# Side-chain substitutions in a minibinder against an OmpH family protein

The site on this bacterial OmpH family outer membrane protein is a long helical surface where nonpolar side chains lie among glutamates, glutamines and basic residues. A binder has to cover the greasy parts without stranding polar groups away from water. Here the binder is a 64-residue miniprotein, with two helices joined by a loop.

Target sequence: MKNVIFITLMILLGFQAEAQTKIGHINSQVLLDTLQSRKDAMAKLKQFEAEGVQELQEMNKAFEAAYLRYQQNEKDWSPVIQKMEQEKLMKKQQGLETRQVELEQQMQIYGQELNKPILDLVQSAVNNVAKVKKVSYVLDETVTLYFAGGIDLTQEVMTELLKLEAALLAE

Starting binder: MSPRKIILIHQAKNAEKKMKFLRKIYDIVKYFGFGLTDEETEEFKEKQKDLKKKYDKAIKLLKS

Structure prediction before any mutation:
């Protein structure tokens, strides 16, 4: 009787151990710091910024030219003309502010477009590694408040990610 | 309005808007690019500091 109870208890303990869900985790910051496609996306965003800054600088030069004309002539103008010329300067300033908001919005859209293929590439690498390692969940350490266990998959995902990136760039 | 006041208001707005524009770029890169290097972070901080100085100077002159 004791031997049957012991064997039954061992079987029950074995079933509980086999039901354990595997959780992996990655450091997405490490993955992306080495990814050439992320570096290229950053360079494209910096190029867009530089072009936007250049446009805003040209608009600012136009404001300054109009300001100098106002400064040189305002004492010779009637109060009505002074007000009209001040309104022209204010409209140029508002045009600068409006154009900057538009550039900010375009930058946001462009950033999302540049980031999507990077996110898709990372997702594919995570999926491939998770299947091989038979892991049910993969957490991103950079947005996780606490983890004390699980399987660190960062290096395996990095290897797969670089492989997928190399295949994509060869096309 | 005096020419001096016009240009000082413009300078203050220009500095303020540049700070906002660079903040927006920083936030986009940080959120969608999954972070910044330490070097990129320090460059951003220096640019913000320089623009803040320009803003404060224009505001001080407007109040004088």
């Amino acid at each position: 009787m004791k031997n049957v109870i012991f064997i039954t208890l061992m079987i029950l303990l074995g079933f509980q151990a086999e039901a354990q869900t595997k959780i992996g985790h990655i450091n997405s910051q490490v993955l992306l710091d080495t990814l050439q496609s992320r570096k290229d996306a950053m360079a494209k965003l910096k190029q867009f910024e530089a072009e936007g800054v250049q446009e805003l600088q040209e608009m600012n030069k136009a404001f300054e030219a109009a300001y100098l004309r106002y400064q040189q002539n305002e004492k010779d103008w009637s109060p009505v003309i002074q007000k009209m010329e001040q309104e022209k300067l204010m409209k140029k300033q508002q045009g600068l502010e409006t154009r900057q908001v538009e550039l900010e919005q375009q930058m946001q859209i462009y950033g999302q477009e540049l980031n999507k293929p990077i996110l898709d590439l990372v997702q594919s690498a995570v999926n491939n590694v998770a299947k091989v390692k038979k892991v049910s969940y993969v957490l991103d350490e950079t947005v996780t408040l606490y983890f004390a266990g699980g399987i660190d998959l960062t290096q395996e995902v990095m290897t797969e990610l670089l492989k997928l990136e190399a295949a994509l760039l060869a096309e | 309005m005096s020419p001096r006041k016009i240009i000082l208001i413009h300078q203050a707005k220009n500095a303020e808007k540049k700070m906002k524009f660079l903040r927006k770029i920083y936030d986009i890169v940080k959120y969608f690019g999954f972070g910044l290097t330490d070097e990129e972070t320090e460059e951003f901080k220096e640019k913000q500091k320089d623009l803040k100085k320009k803003y404060d100077k224009a505001i001080k002159l407007l109040k004088s």

All structures and binding outcomes described here are computed, not measured. Each round alters the baseline, meaning the best binder so far, and only favored substitutions are carried forward.

Round 1. Valine in place of Ile7 is disfavored by the calculation. This isoleucine, early in the first helix, rests against target Tyr67, and with valine no reliable binding arrangement emerges. The shorter side chain may cover too little of the ring.

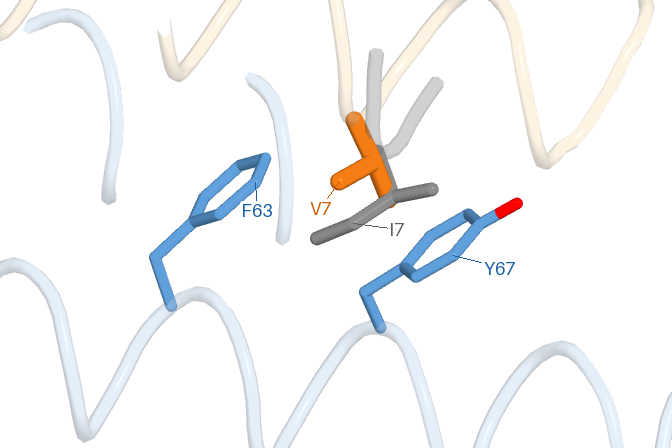
Valine in place of Ile7 near target Phe63 and Tyr67, with the old side chain gray, the new one orange and target residues blue. Dashes in these pictures mark polar contacts in a single prediction; the text goes by what most predictions agree on, which may be fewer bonds.

Round 2. Tyrosine in place of Ile7 makes no appreciable difference. It keeps the contact with target Tyr67, while binder Asn14 gains a hydrogen bond to target Asn60. Position 7 seems to need sufficient reach, with no reward for further bulk.

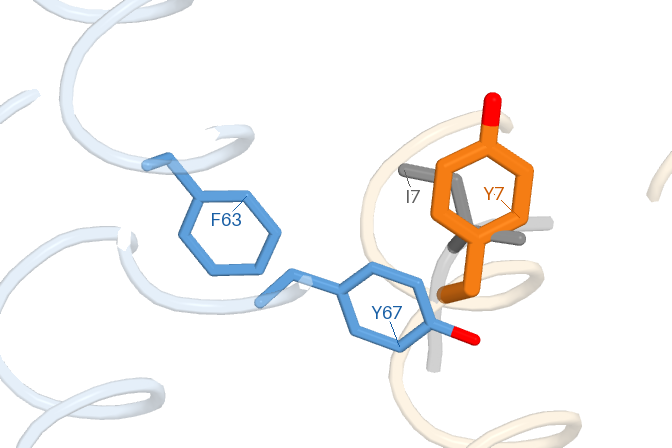
Tyrosine in place of Ile7, beside target Phe63 and Tyr67.

Round 3. The calculation is indifferent to alanine in place of Gly35. This loop residue gives up its backbone hydrogen bond to target Arg38 and now only grazes the surface. Binder Phe34 picks up target Asn115, perhaps in compensation.

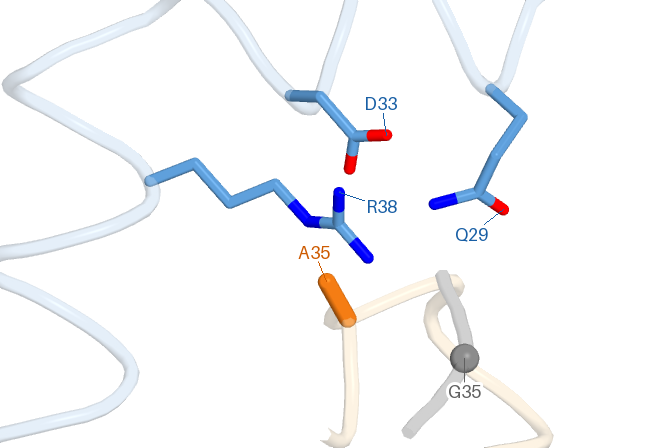
Alanine in place of Gly35 near target Gln29, Asp33 and Arg38, with the old binder overlaid on the new pose.

Round 4. Leucine in place of Phe21 is disfavored. From the middle of the first helix, the ring touches target Val53, Gln100, Leu103 and Glu104. The leucine variant cannot be placed with confidence, suggesting that a smaller hydrophobic group fails to span this patch.

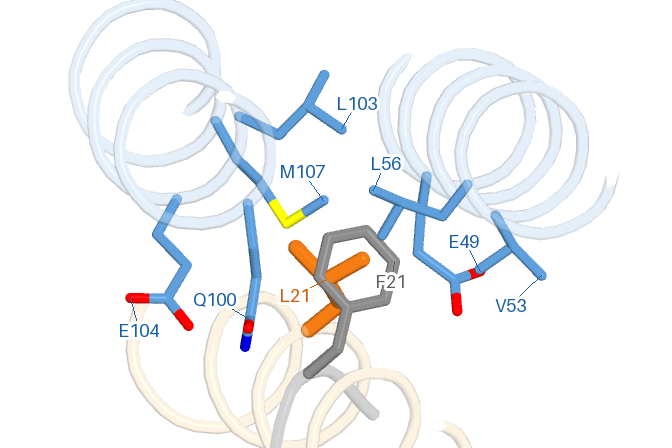
Leucine in place of Phe21, among target Val53, Gln100, Leu103 and Glu104.

Round 5. Threonine in place of Lys17 comes out level with the baseline. On the first helix, lysine lies against target Glu97 and makes a backbone hydrogen bond with Gln100; threonine simply touches Gln100. Binder Phe21 gains target Met107, which may offset the loss of polar links to target Arg38 and Lys46.

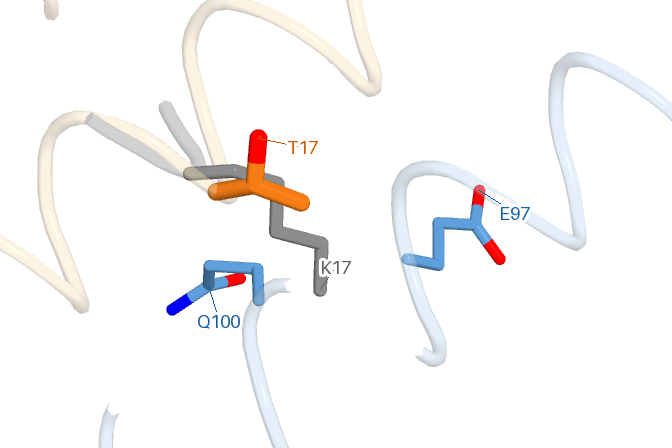
Threonine in place of Lys17, with target Glu97 and Gln100.

Round 6. The calculation strongly disfavors glycine in place of Asn14. The asparagine only brushes target Asn60, so lost contact hardly explains why the variant has no dependable pose. More likely, flexible glycine destabilizes the first helix.

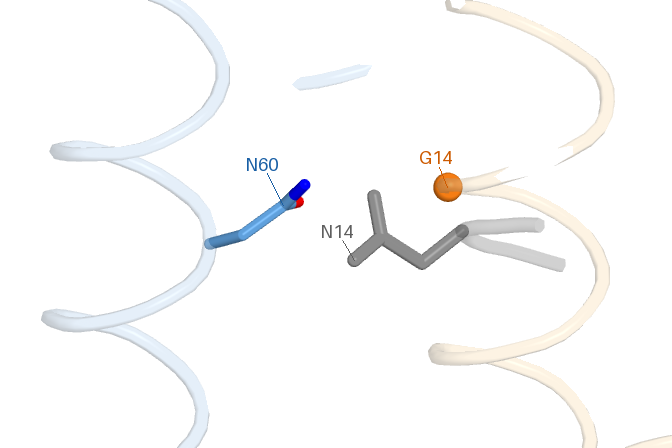
Glycine in place of Asn14, opposite target Asn60.

Round 7. Methionine in place of Phe34 is neutral. The loop phenylalanine contacts target Leu32 and Leu119, with a backbone hydrogen bond to Gln29. Methionine settles against target Asn115 instead, as a flexible side chain readily can.

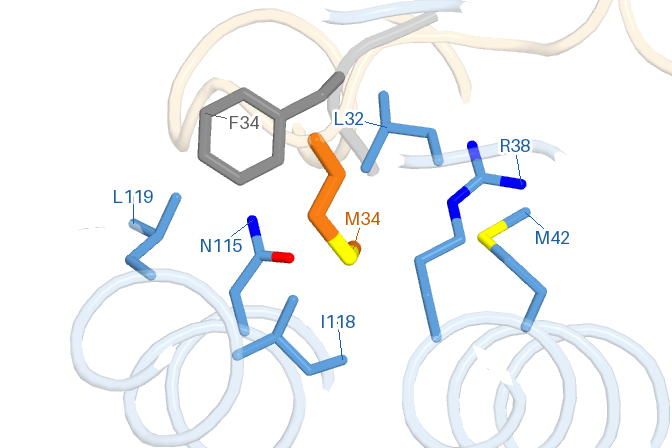
Methionine in place of Phe34, near target Leu32, Asn115 and Leu119.

Round 8. With tyrosine in place of Phe34, the ranking again holds steady. The ring leaves target Leu32 and Leu119 for Arg38 and Met42. The loop apparently has several comparable ways to seat a large side chain.

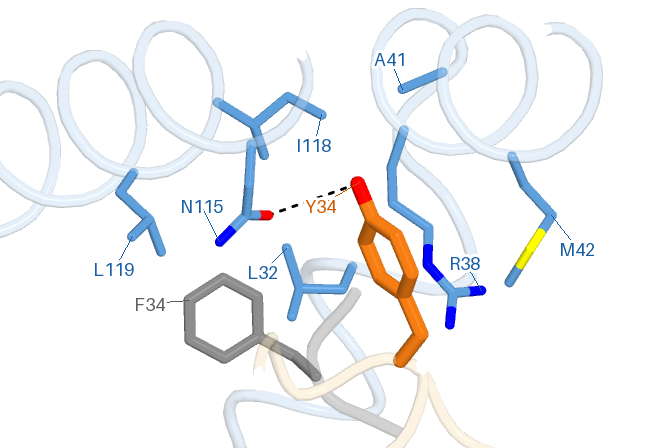
Tyrosine in place of Phe34, near target Leu32, Arg38, Met42 and Leu119.

Round 9. Phenylalanine in place of Ile25 is strongly favored and enters the baseline. This first-helix position keeps target Glu49 and Met107 and adds Leu45 and Lys46, while binder Phe21 and Lys24 also close onto Met107. The ring probably fills space that isoleucine leaves open, using the carbon stems of charged residues as packing surface.

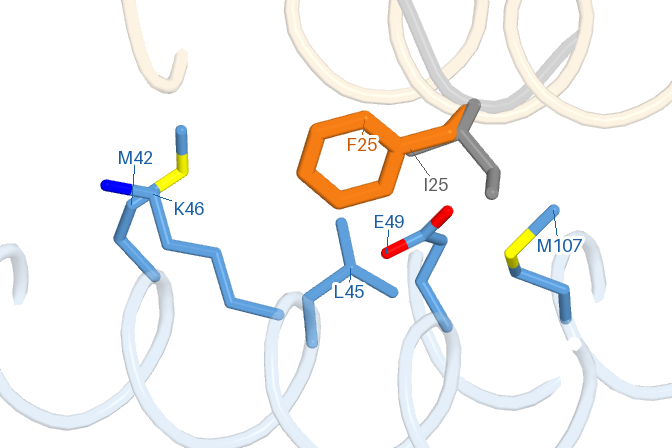
Phenylalanine in place of Ile25, among target Leu45, Lys46, Glu49 and Met107.

Round 10. Asparagine in place of Lys13 is disfavored by the calculation. Lysine extends from the first helix along target Gln93 and forms a salt bridge with Glu97, whereas the short, neutral asparagine holds no lasting contact. The binder shifts, and its Pro3 loses target Tyr67 and Tyr70. The charge pair may help set the helix's register.

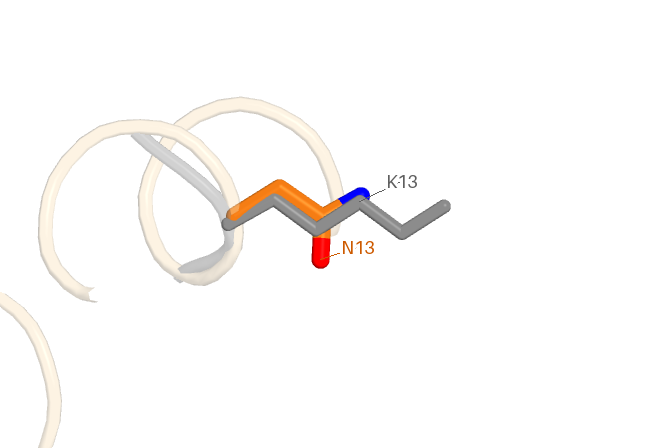
Asparagine in place of Lys13, with the old binder overlaid on the new pose and no target residue close enough to draw.

Round 11. Valine in place of Phe25 is heavily disfavored. Without the ring spanning target Leu45, Lys46, Glu49 and Met107, no convincing complex is predicted. Together with round 9, this argues that size matters here.

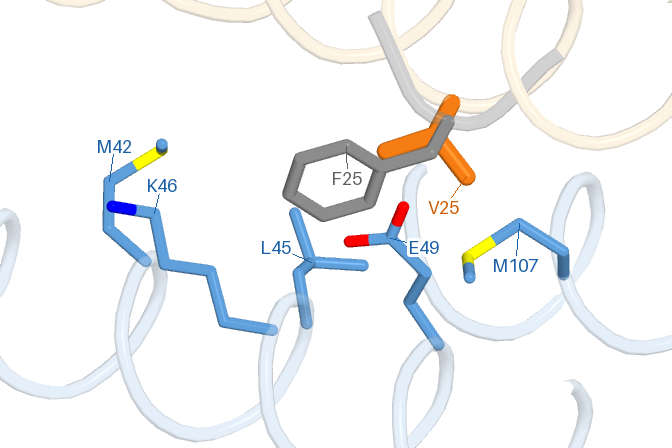
Valine in place of Phe25, with target Leu45, Lys46, Glu49 and Met107.

Round 12. The calculation strongly favors aspartate in place of Gly33, which joins Phe25 in the baseline. The loop glycine merely skims target Leu32, but aspartate makes both a salt bridge and a backbone hydrogen bond with target Arg38. Binder Phe34 loses its own bond to Arg38 and gains target Gly111, and binder Phe21 reaches target Leu56. Charge pairing is the likely source of the advantage.

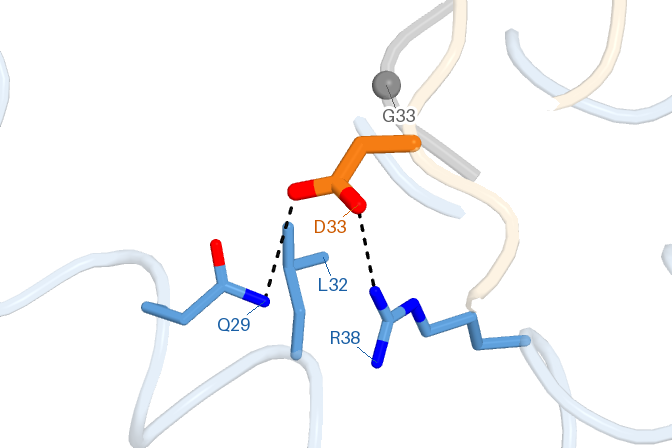
Aspartate in place of Gly33, near target Gln29, Leu32 and Arg38.

Round 13. Alanine in place of Val29 changes little. Both meet target Met42 from late in the first helix, so a methyl group appears sufficient. Binder Leu36 also comes onto Met42, while binder Phe21 lets go of target Leu56.

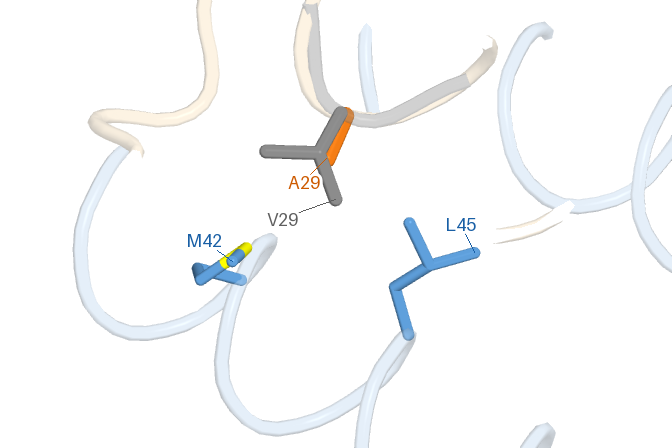
Alanine in place of Val29, beside target Met42 and Leu45.

Round 14. Isoleucine in place of Pro3, together with phenylalanine in place of Lys18, is neither favored nor disfavored. Midway along the first helix, Phe18 trades lysine's glancing contact with target Gln100 for packing against Val53, Leu56 and Gln57. At the helix's start, Ile3 keeps target Tyr67 and Tyr70 but loses Gln71, Glu74 and the backbone hydrogen bond to Tyr67, and binder Ile6 loses both tyrosines. Gains and losses may cancel.

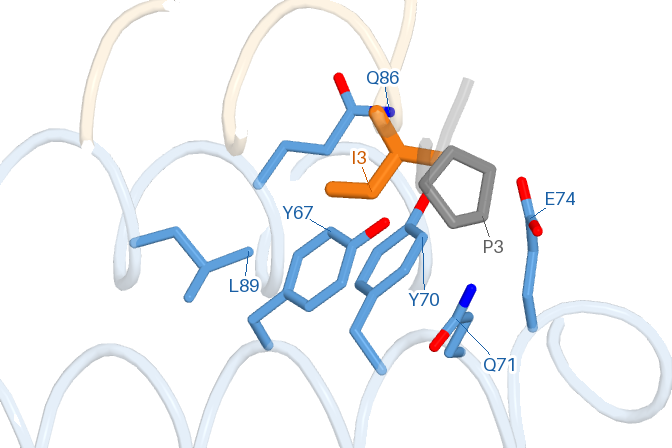
Isoleucine in place of Pro3, near target Tyr67, Tyr70, Gln71 and Glu74.

Round 15. Valine in place of Lys17 and phenylalanine in place of Lys18 are favored as a pair, and both are kept. Val17 loses the backbone hydrogen bond to target Gln100, still touches Glu97 and Gln100, and adds Leu56 and Leu96. Phe18 again covers target Val53, Leu56 and Gln57, and binder Asn14 now hydrogen-bonds to target Asn60. Nonpolar residues plausibly suit this leucine-rich patch better than lysines, though neither substitution is tested alone.

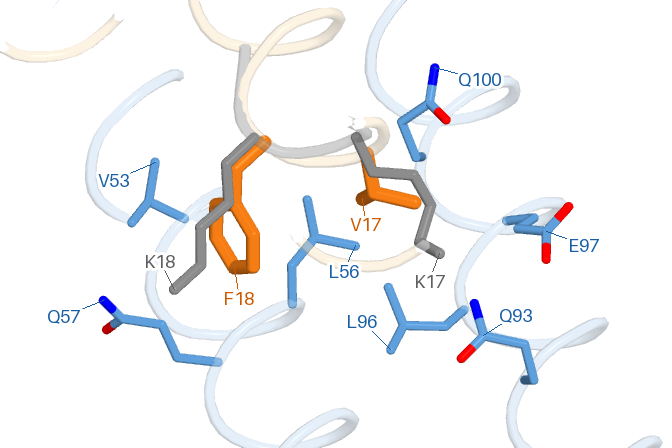
Valine in place of Lys17 and phenylalanine in place of Lys18, with target Val53, Leu56, Gln57, Leu96 and Gln100.

Round 16. Phenylalanine in place of Glu40 ranks with the baseline. This second-helix residue exchanges a salt bridge to target Lys46 for nonpolar contact with Met42, while binder Leu22 and Phe34 lose target Glu49 and Ile118, respectively. The trade looks roughly even.

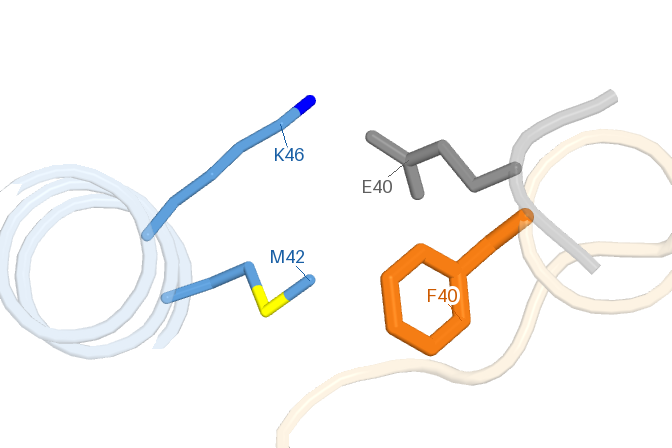
Phenylalanine in place of Glu40, near target Met42 and Lys46.

Round 17. Valine in place of Leu22, combined with arginine in place of Leu36, is sharply disfavored. On the first helix, valine scarcely reaches target Glu49, against which leucine rests. In the loop, a faint contact with target Met42 gives way to arginine lying on Val143, and binder Asp33 loses its backbone hydrogen bond to target Arg38. A disturbed loop could be responsible, but the two effects cannot be separated.

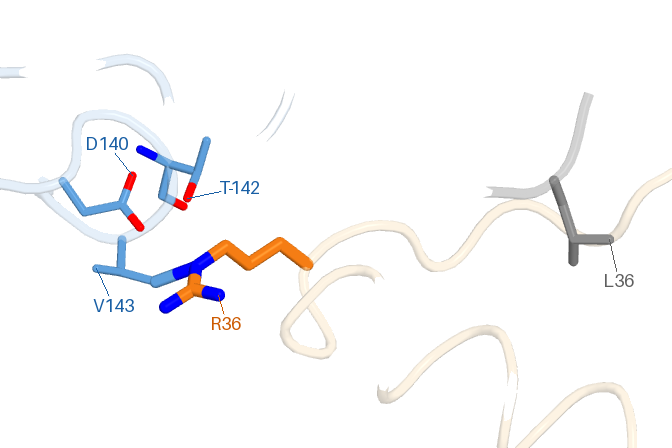
Arginine in place of Leu36 near target Asp140, Thr142 and Val143, with the old binder overlaid on the new pose.

Round 18. Tyrosine in place of both Asn14 and Phe25 draws no preference from the calculation. Tyr25 keeps the same neighbors as phenylalanine. Tyr14 stays against target Asn60 without the hydrogen bond and reaches Leu96. That added packing may be offset as binder His10 loses its bond to target Gln93 and binder Phe18 leaves target Leu56 and Gln57.

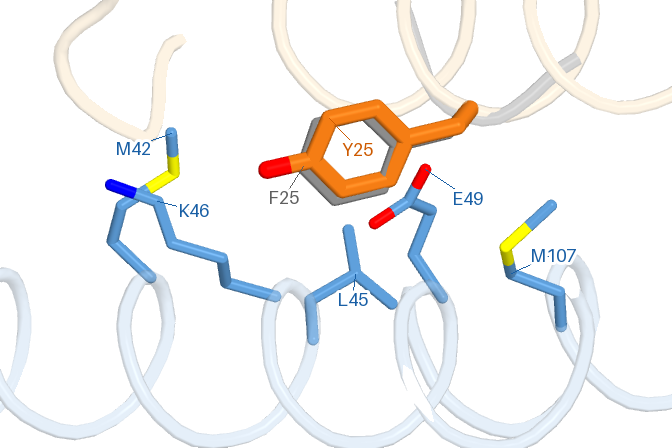
Tyrosine in place of Phe25, among target Leu45, Lys46, Glu49 and Met107.

The best design is that of round 15, carrying Val17, Phe18, Phe25 and Asp33. It is strongly favored over the start, and its interface is predicted with confidence.

Final binder: MSPRKIILIHQAKNAEVFMKFLRKFYDIVKYFDFGLTDEETEEFKEKQKDLKKKYDKAIKLLKS

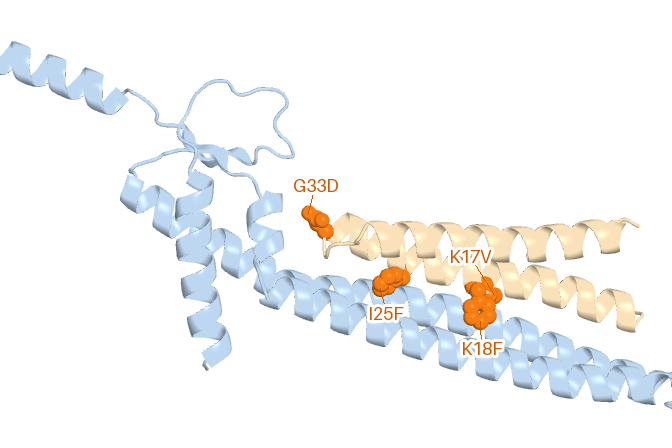
The final complex, with the target pale blue, the binder pale orange and side chains that differ from the start as orange spheres.

The predictions favor a first helix with a broad nonpolar middle. They prefer phenylalanine at binder position 21 and phenylalanine or tyrosine at 25, both against target Met107, with the Val17 and Phe18 pair over target Leu56. Position 7 needs the reach of isoleucine or tyrosine toward target Tyr67. Matched charges flank the middle, with binder Lys13 meeting target Glu97 and binder Asp33 meeting target Arg38.

Binder positions 29, 34, 35 and 40 tolerate the alternatives tried. For predicted binding, the changes to avoid are smaller side chains at 7, 21 or 25, glycine at 14, loss of the salt bridge at 13, and valine at 22 combined with arginine at 36.